# Tuning a minibinder against an AraC family regulator

The target is an AraC family transcriptional regulator from Phytoactinopolyspora, possibly just one domain of the protein. Its binding site is a largely helical surface where aromatic and small side chains lie among charged ones.

Target sequence: MLDDAIGPDGQPVPDLELDLDVPDYVEHALRIIHKNPTEVISTAQLAQQVSIGERSLQLRFKRHLGVTPMAYVRAVRLDRIREILIDSRPGHGPTLDRISREWGFNHYGHFAAEYRNRFGERPNETLRRRPDATAT

Starting binder, 93 residues: FSEELEEAFEIVEDMSPKEFFRFIDRLEEKIREKYDEGSDEFQVIMELVGIIRYYWLYVMGLEEEAAEVLENAAETWDEDQDENAEKLLKLIR

Predicted starting complex, target first:
Amino acid sequence: MLDDAIGPDGQPVPDLELDLDVPDYVEHALRIIHKNPTEVISTAQLAQQVSIGERSLQLRFKRHLGVTPMAYVRAVRLDRIREILIDSRPGHGPTLDRISREWGFNHYGHFAAEYRNRFGERPNETLRRRPDATAT
Amino acid sequence: FSEELEEAFEIVEDMSPKEFFRFIDRLEEKIREKYDEGSDEFQVIMELVGIIRYYWLYVMGLEEEAAEVLENAAETWDEDQDENAEKLLKLIR
């Protein structure tokens, strides 16, 4: 299932699940990424899994999605982290350092900068924006 | 960016990969010892460390996305980052 909300160049992608003659390689790579984004650690590895050259996969991702494969992987990881933070209860969620590492961010600073860049707020601000339990 | 962050850029831009990775690891360790993860200071300072790491990757030509990340960071630079850049520079020195 493709994530239309992250069209990288602002171009909505038509439904790739319908009988479009979309290159199998991109659709296959997207399925791999969305199933387990933390297991995709390099474009070379992903290209091998879908049986094309690394350069070809880069070009197809740029052409169809407007981003590199690893930029797409990191965006999926960030989206998954944000979903977890939104669903967490105050005082009961994992630490930000731990969750970032669980989703493959080996440097918290990169996670923090990319998170703010993507969502316009810091991870701890997402935690604080949750509805006030006393507001109802 | 602030003068303090630009000084940090100058400190790292000539580092080899081995020197840089050791520098960043030590810096992050100091930050975790001094600041609680949930504090606003920690969040902003670690964000700045991420910007410094992207700058080094950009200078080395190692990460295609680094230029875009740096451009977005400059566009969203704010007062909290200014204040915390001084704190970070003190840990670097």
């Amino acid at each position: 299932m493709l994530d239309d909300a992250i069209g990288p160049d602002g171009q909505p992608v038509p439904d790739l699940e319908l009988d479009l003659d979309v290159p199998d390689y991109v659709e296959h790579a997207l399925r791999i990424i969305h199933k387990n984004p933390t297991e995709v650690i390099s474009t070379a590895q992903l290209a091998q899994q879908v049986s094309i050259g690394e350069r070809s996969l880069q070009l197809r991702f740029k052409r169809h999605l407007g981003v590199t494969p690893m930029a797409y992987v990191r965006a999926v990881r960030l989206d998954r982290i944000r979903e977890i933070l939104i669903d967490s209860r105050p005082g009961h969620g994992p630490t930000l350092d731990r969750i970032s590492r669980e989703w493959g961010f080996n440097h918290y600073g990169h996670f923090a900068a990319e998170y703010r860049n993507r969502f316009g707020e810091r991870p701890n601000e997402t935690l604080r924006r949750r509805p006030d339990a006393t507001a109802t | 960016f602030s003068e303090e962050l630009e000084e940090a850029f100058e400190i790292v831009e000539d580092m080899s990969p081995k020197e840089f990775f050791r520098f960043i690891d030590r810096l992050e360790e100091k930050i975790r010892e001094k600041y609680d993860e949930g504090s606003d200071e920690f969040q902003v300072i670690m964000e700045l460390v991420g910007i410094i790491r992207y700058y080094w990757l950009y200078v080395m030509g190692l990460e295609e996305e680094a230029a875009e990340v740096l451009e977005n960071a400059a566009e969203t630079w704010d007062e909290d980052q200014d204040e915390n850049a001084e704190k970070l520079l003190k840990l670097i020195r």

The site centres on target residues H107 to N117, with R122, N124 and R128 alongside and R74 and D97 also taking part. The binder meets it mainly with helices 3 and 4. All structures and binding outcomes here are computed, and none has been measured. Each mutant is made from, and compared with, the parent sequence, meaning the best design so far.

## F42R/N72D

Binder F42, in helix 3, rests against target Y108, while N72, in helix 4, hydrogen-bonds to target N117. What happens when F42R/N72D puts a charge at both positions?

The mutant comes out far behind in the prediction, with no dependable placement on the target. Losing aromatic packing may be the cause, though either substitution could be responsible.

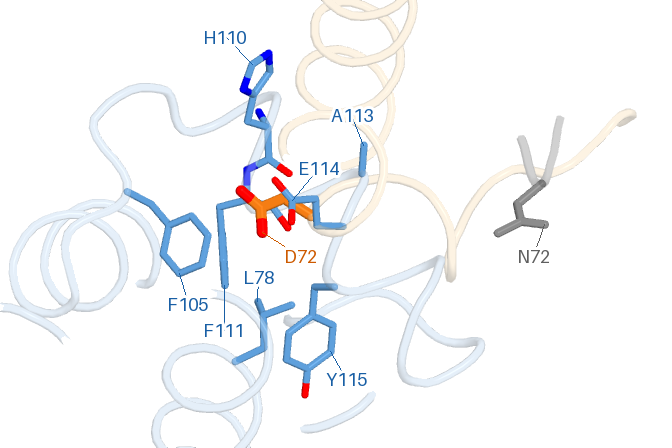
N72D is overlaid on the parent's pose near target H110, A113 and E114, with the old side chain gray, the new one orange and target residues blue. Throughout, dashed lines are the polar contacts of just the one model drawn; the text follows the consensus of the predictions, so the two can differ.

## V44T

In helix 3, V44 lies against target R122. Does V44T, which swaps one methyl group for a hydroxyl, make a difference?

By the model, this mutant is far less likely to bind, and its pose is uncertain. Since the shape hardly changes, the likely problem is polarity where valine could meet the arginine's hydrocarbon stem.

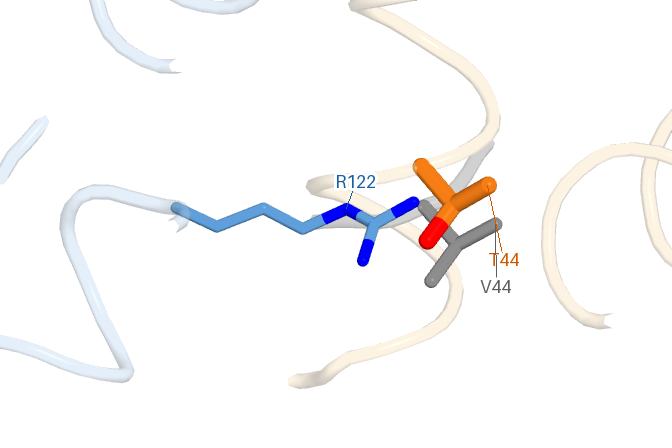
V44T is shown beside target R122.

## E47P/E65S

E47, in helix 3, forms salt bridges with target R116 and R122, and E65, in helix 4, contacts target T68 and A71. How does E47P/E65S fare?

It falls far behind in the prediction, and no reliable complex emerges. Proline removes the charge and can kink a helix, a plausible explanation, although its effect cannot be separated from that of E65S.

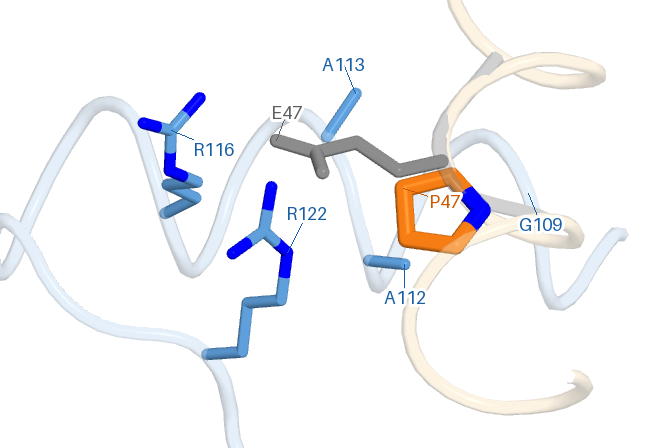
E47P is overlaid on the parent's pose near target A112, A113, R116 and R122.

## V44Q

V44Q gives helix 3 a longer, flexible amide where valine touches target R122. What does the extra reach do?

The mutant is less likely to bind, by the model, though the setback is smaller than with threonine. Its placement is unresolved, but two polar replacements now suggest a preference for nonpolar packing here.

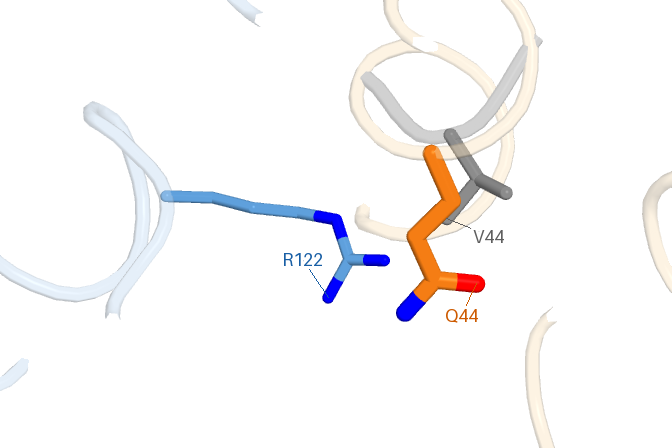
V44Q is shown with target R122.

## R32Y/F42G

R32, in helix 2, pairs with target D97, and binder F42 leans on target Y108. What follows when R32Y/F42G adds one ring and removes another?

The prediction puts the mutant far behind, without a trustworthy pose. Tyrosine cannot form the salt bridge, and glycine offers no side chain and tends to loosen helices, so both may contribute.

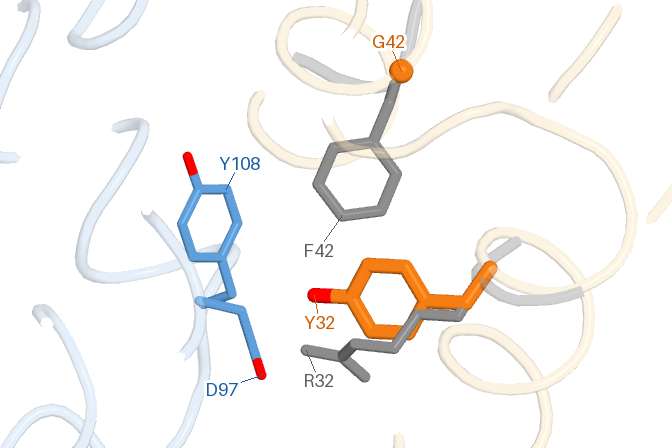
R32Y/F42G is overlaid on the parent's pose beside target D97 and Y108.

## S16E/Y54L

Binder S16 sits in a loop with no lasting target contact. Y54, in helix 3, touches target H110 and E114 and hydrogen-bonds to the latter. Where does S16E/Y54L leave the design?

It comes out far ahead in the prediction and becomes the parent sequence. L54 keeps the H110 contact and gives up E114, while E16 stays off the interface. Leucine may fit the histidine better, but the contacts do not explain so large a gain, and E16 could act indirectly. Binder E63 also now lies near the similarly charged target E114.

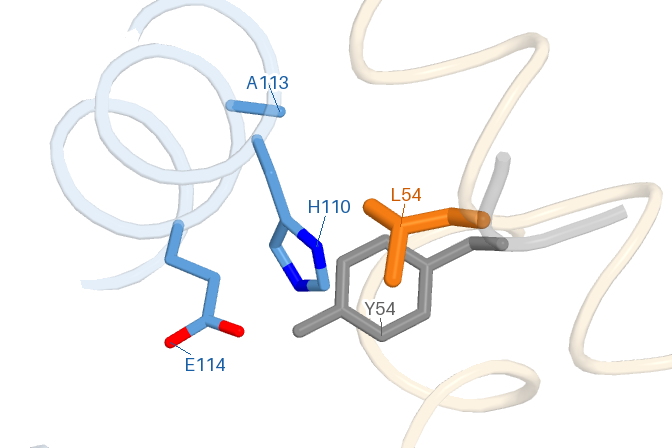
Y54L is shown with target H110, A113 and E114.

## I51V

I51, in helix 3, only grazes target A113. Does trimming one carbon with I51V matter?

By the model, the mutant is less likely to bind. V51 still brushes A113, and binder T76 gains a hydrogen bond to target R116, so the contacts offer no clear cause. Isoleucine may support the binder's own packing.

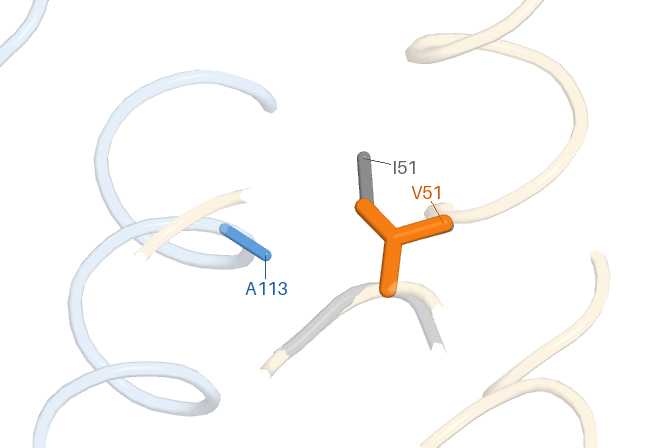
I51V is shown next to target A113.

## R53H/E63R

R53, in helix 3, touches target H107 and hydrogen-bonds to H110. Binder loop residue E63 pairs with target R74 but sits near E114. How does R53H/E63R play out?

This mutant is more likely to bind, by the model, and both substitutions are carried forward. H53 keeps the H107 contact without the hydrogen bond. R63 forms a salt bridge with E114 and lies against R74 despite their shared charge. Turning repulsion at E114 into attraction may explain the gain, though neither substitution is tested alone.

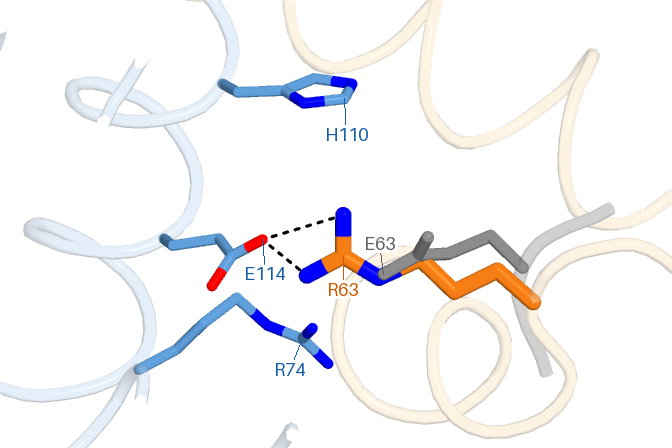
E63R is shown among target R74, H110 and E114.

## N84F

N84, in helix 5, makes no consistent contact with the target. What comes of placing an aromatic ring there with N84F?

The mutant ends up behind in the prediction. F84 finds no target partner either, and binder D78 loses its salt bridge to target R122. The ring may disturb the nearby loop that carries D78.

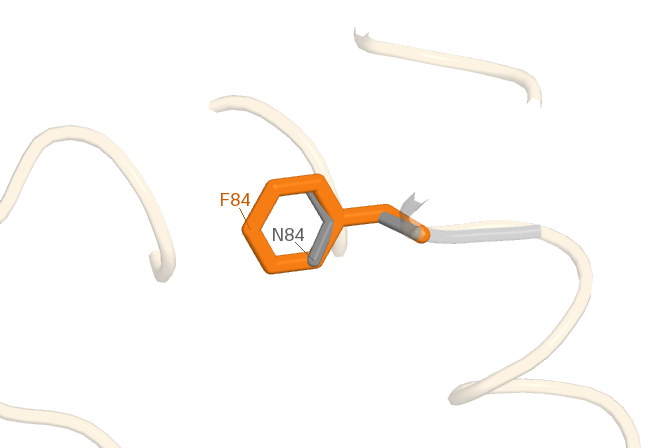
N84F is shown with no target residue close enough to draw.

## V44Y

Binder V44 presents a small surface to target R122. How does the broad ring of V44Y compare?

The model rates it less likely to bind. Y44 still lies against R122 and some contacts form elsewhere, but binder D78 and Q81 lose their links to target R116, and N72 its hydrogen bond to N117. Bulk probably shifts the interface, suggesting that this position favors a side chain both small and nonpolar.

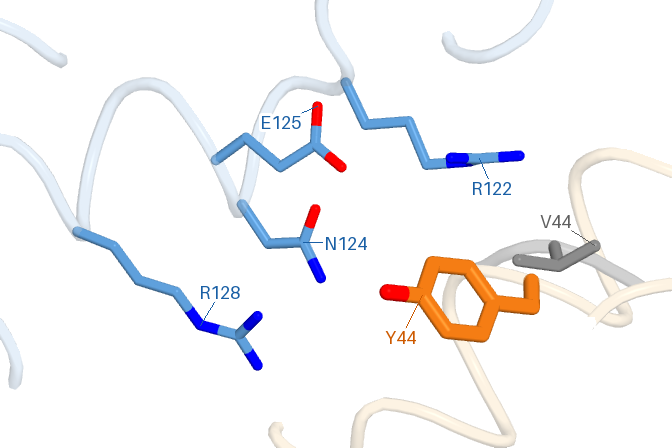
V44Y is shown with target R122, N124, E125 and R128.

## E28F/L57R

E28, in helix 2, rests on target H107, and L57, in helix 3, skims target H110. What does E28F/L57R do beside these histidines?

It drops the design far behind in the prediction, leaving no well-defined pose. The phenylalanine may crowd H107, or the arginine may be hard to accommodate near H110 and binder R63.

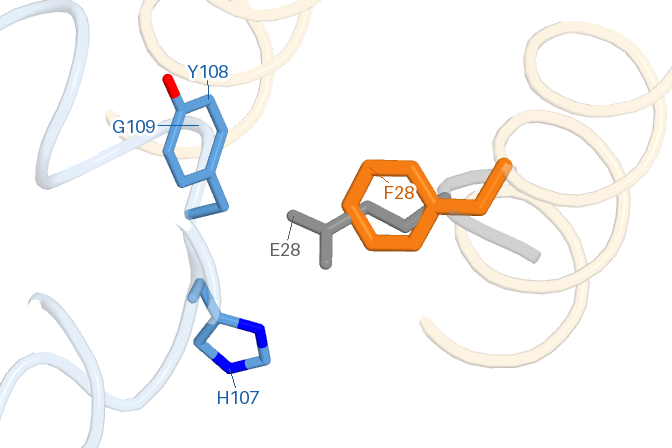
E28F is shown near target H107, Y108 and G109.

## F21Y

F21, in helix 2, has no regular partner on the target. Does adding a hydroxyl through F21Y change anything?

The mutant comes out ahead in the prediction and becomes the parent sequence. Y21 now lies against target H107. The slightly longer, more polar side chain probably helps helix 2 reach this target loop.

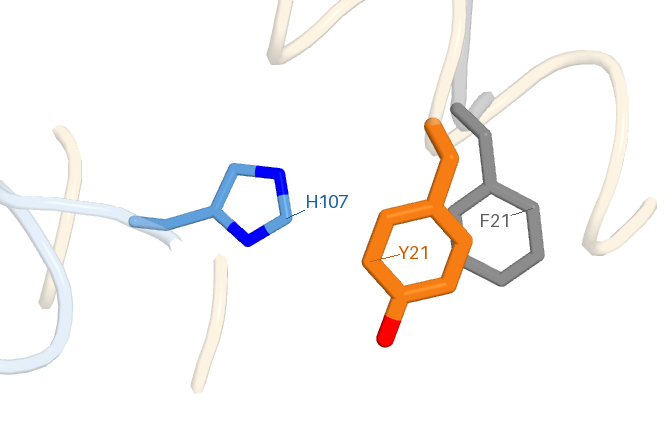
F21Y is shown beside target H107.

## G50E

G50, in helix 3, lightly contacts target G109, H110 and A113. What happens when G50E supplies a side chain?

The design becomes far less likely to bind, by the model, and cannot be placed with confidence. Glycine probably lets the two helices approach closely, leaving little room for a charged glutamate.

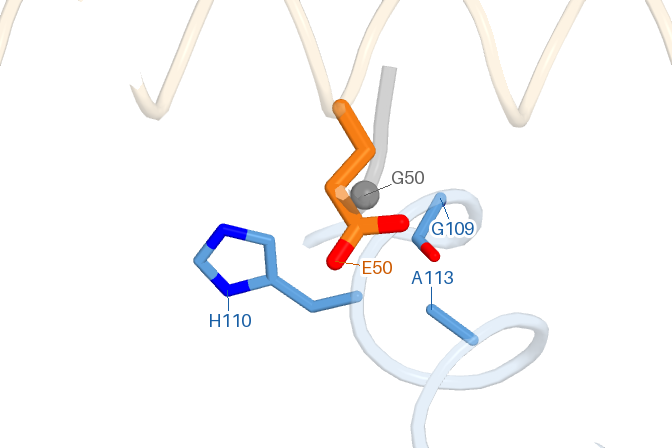
G50E is shown with target G109, H110 and A113.

## L54A/E65I

In the parent sequence, L54 packs against target H110 and E65 forms a salt bridge with target R74. How does L54A/E65I fare?

It comes out behind in the prediction. A54 only brushes H110, and I65 only brushes target E114 and N117. Some packing appears elsewhere, but binder R63, N72 and Q81 lose hydrogen bonds. Both the smaller side chain and the missing charge pair may contribute.

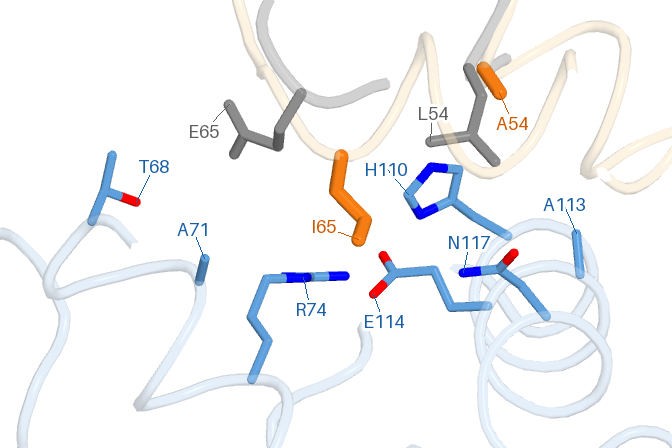
L54A/E65I is shown with target residues including R74, H110, E114 and N117.

## V69N/Q81Y

V69, in helix 4, touches target N117, and Q81, in helix 5, hydrogen-bonds to target R116. What is the effect of V69N/Q81Y?

By the model, binding is less likely. N69 hydrogen-bonds to N117, Y81 keeps the R116 bond, and binder E64 pairs with target K62. However, binder T76 loses its backbone hydrogen bond to R116, and D78 its salt bridge to R122. Those losses may outweigh the additions.

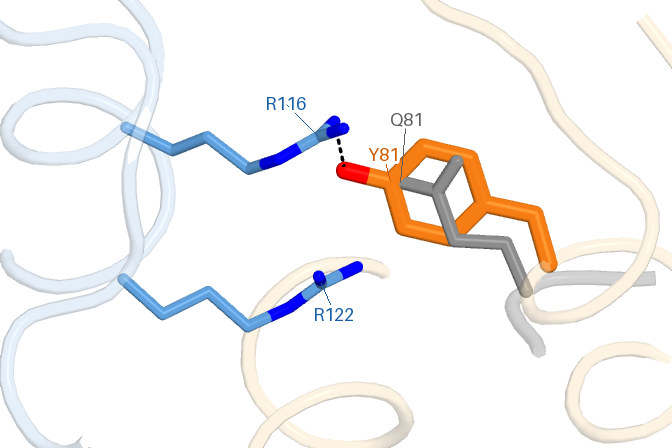
Q81Y is shown beside target R116 and R122.

## E28I/Q81A

Binder E28 now both touches target H107 and hydrogen-bonds to the backbone of Y108 and G109, while Q81 bonds to target R116. What if E28I/Q81A makes both nonpolar?

The mutant lands far behind in the prediction. I28 loses steady contact with the target, and A81 merely grazes target R122. Despite gains elsewhere, binder Y21 and D25 let go of H107, and R32 of D97. This suggests that E28 anchors helix 2, although Q81A may share the cost.

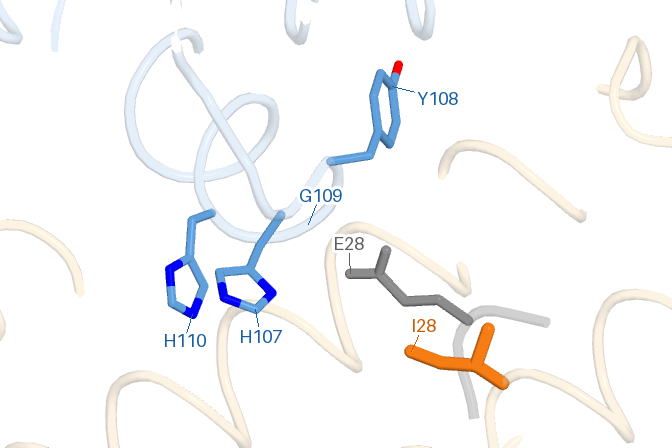
E28I is shown with target H107, Y108, G109 and H110.

## Q43V

Q43, in helix 3, contacts target Y108 and N124 and hydrogen-bonds to the tyrosine. Where does the shorter side chain of Q43V leave things?

The prediction places the mutant behind its parent. V43 touches target R122 and N124 but no longer Y108. Glutamine's reach and amide group probably suit that tyrosine better.

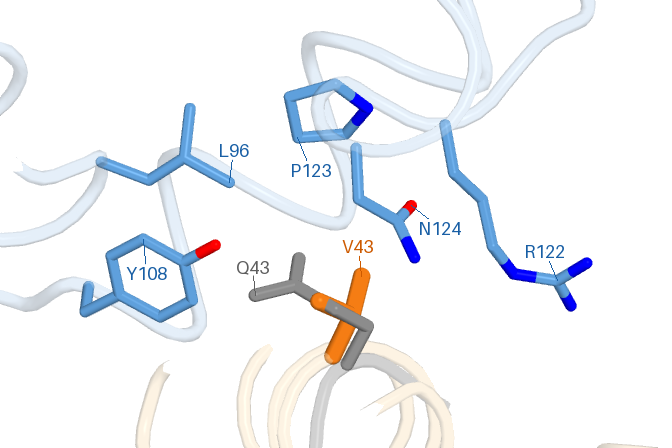
Q43V is shown among target L96, Y108, R122, P123 and N124.

## L54P

Binder L54 sits against target H110. How does helix 3 respond to the cyclic side chain of L54P?

This mutant is less likely to bind, by the model. P54 has no stable target contact. Binder H53 loses its packing on target H107, R63 its bond to H110 and E47 its salt bridge to R116, although contacts with R122 grow. Lost leucine packing and a distorted helix are both plausible causes.

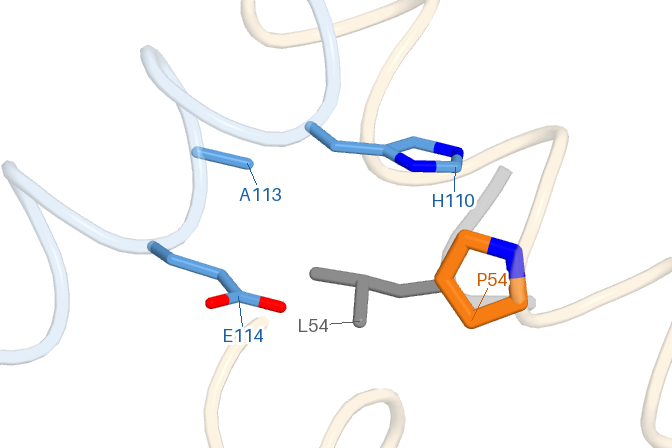
L54P is shown near target H110, A113 and E114.

## What this target wants from a binder

The best design carries S16E/F21Y/R53H/Y54L/E63R. It comes out far ahead of the starting binder in the prediction, with a confidently modelled interface.

Final sequence: FSEELEEAFEIVEDMEPKEFYRFIDRLEEKIREKYDEGSDEFQVIMELVGIIHLYWLYVMGLREEAAEVLENAAETWDEDQDENAEKLLKLIR

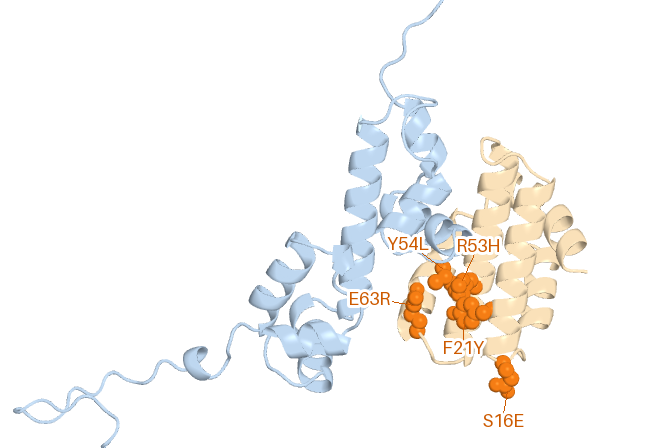
The final complex shows the target in pale blue and the binder in pale orange, with side chains that differ from the start as orange spheres.

The predictions favor a closely fitting helix 3, with compact, nonpolar V44 against target R122, glycine at 50 facing target G109 and A113, and a medium-sized hydrophobic residue, L54, on target H110. Binder F42, M46 and the hydrogen-bonding Q43 gather around target Y108, while binder Y21 and H53 meet target H107.

Around this centre, they favor matched polar groups. Binder E47 and D78 pair with target R116 and R122, binder E65 with target R74, and binder R32 and R63 with target D97 and E114. Binder E28 accepts hydrogen bonds from the target backbone. Support for these comes from modelled contacts and paired substitutions, so their individual weights are uncertain.

The predictions disfavor polar or bulky residues at binder position 44, glutamate at 50, shorter side chains at 43 and 51, and proline in helix 3. They also suggest checking the whole interface after each substitution, since several mutants that add contacts still fall behind while losing others to target R116 or R122.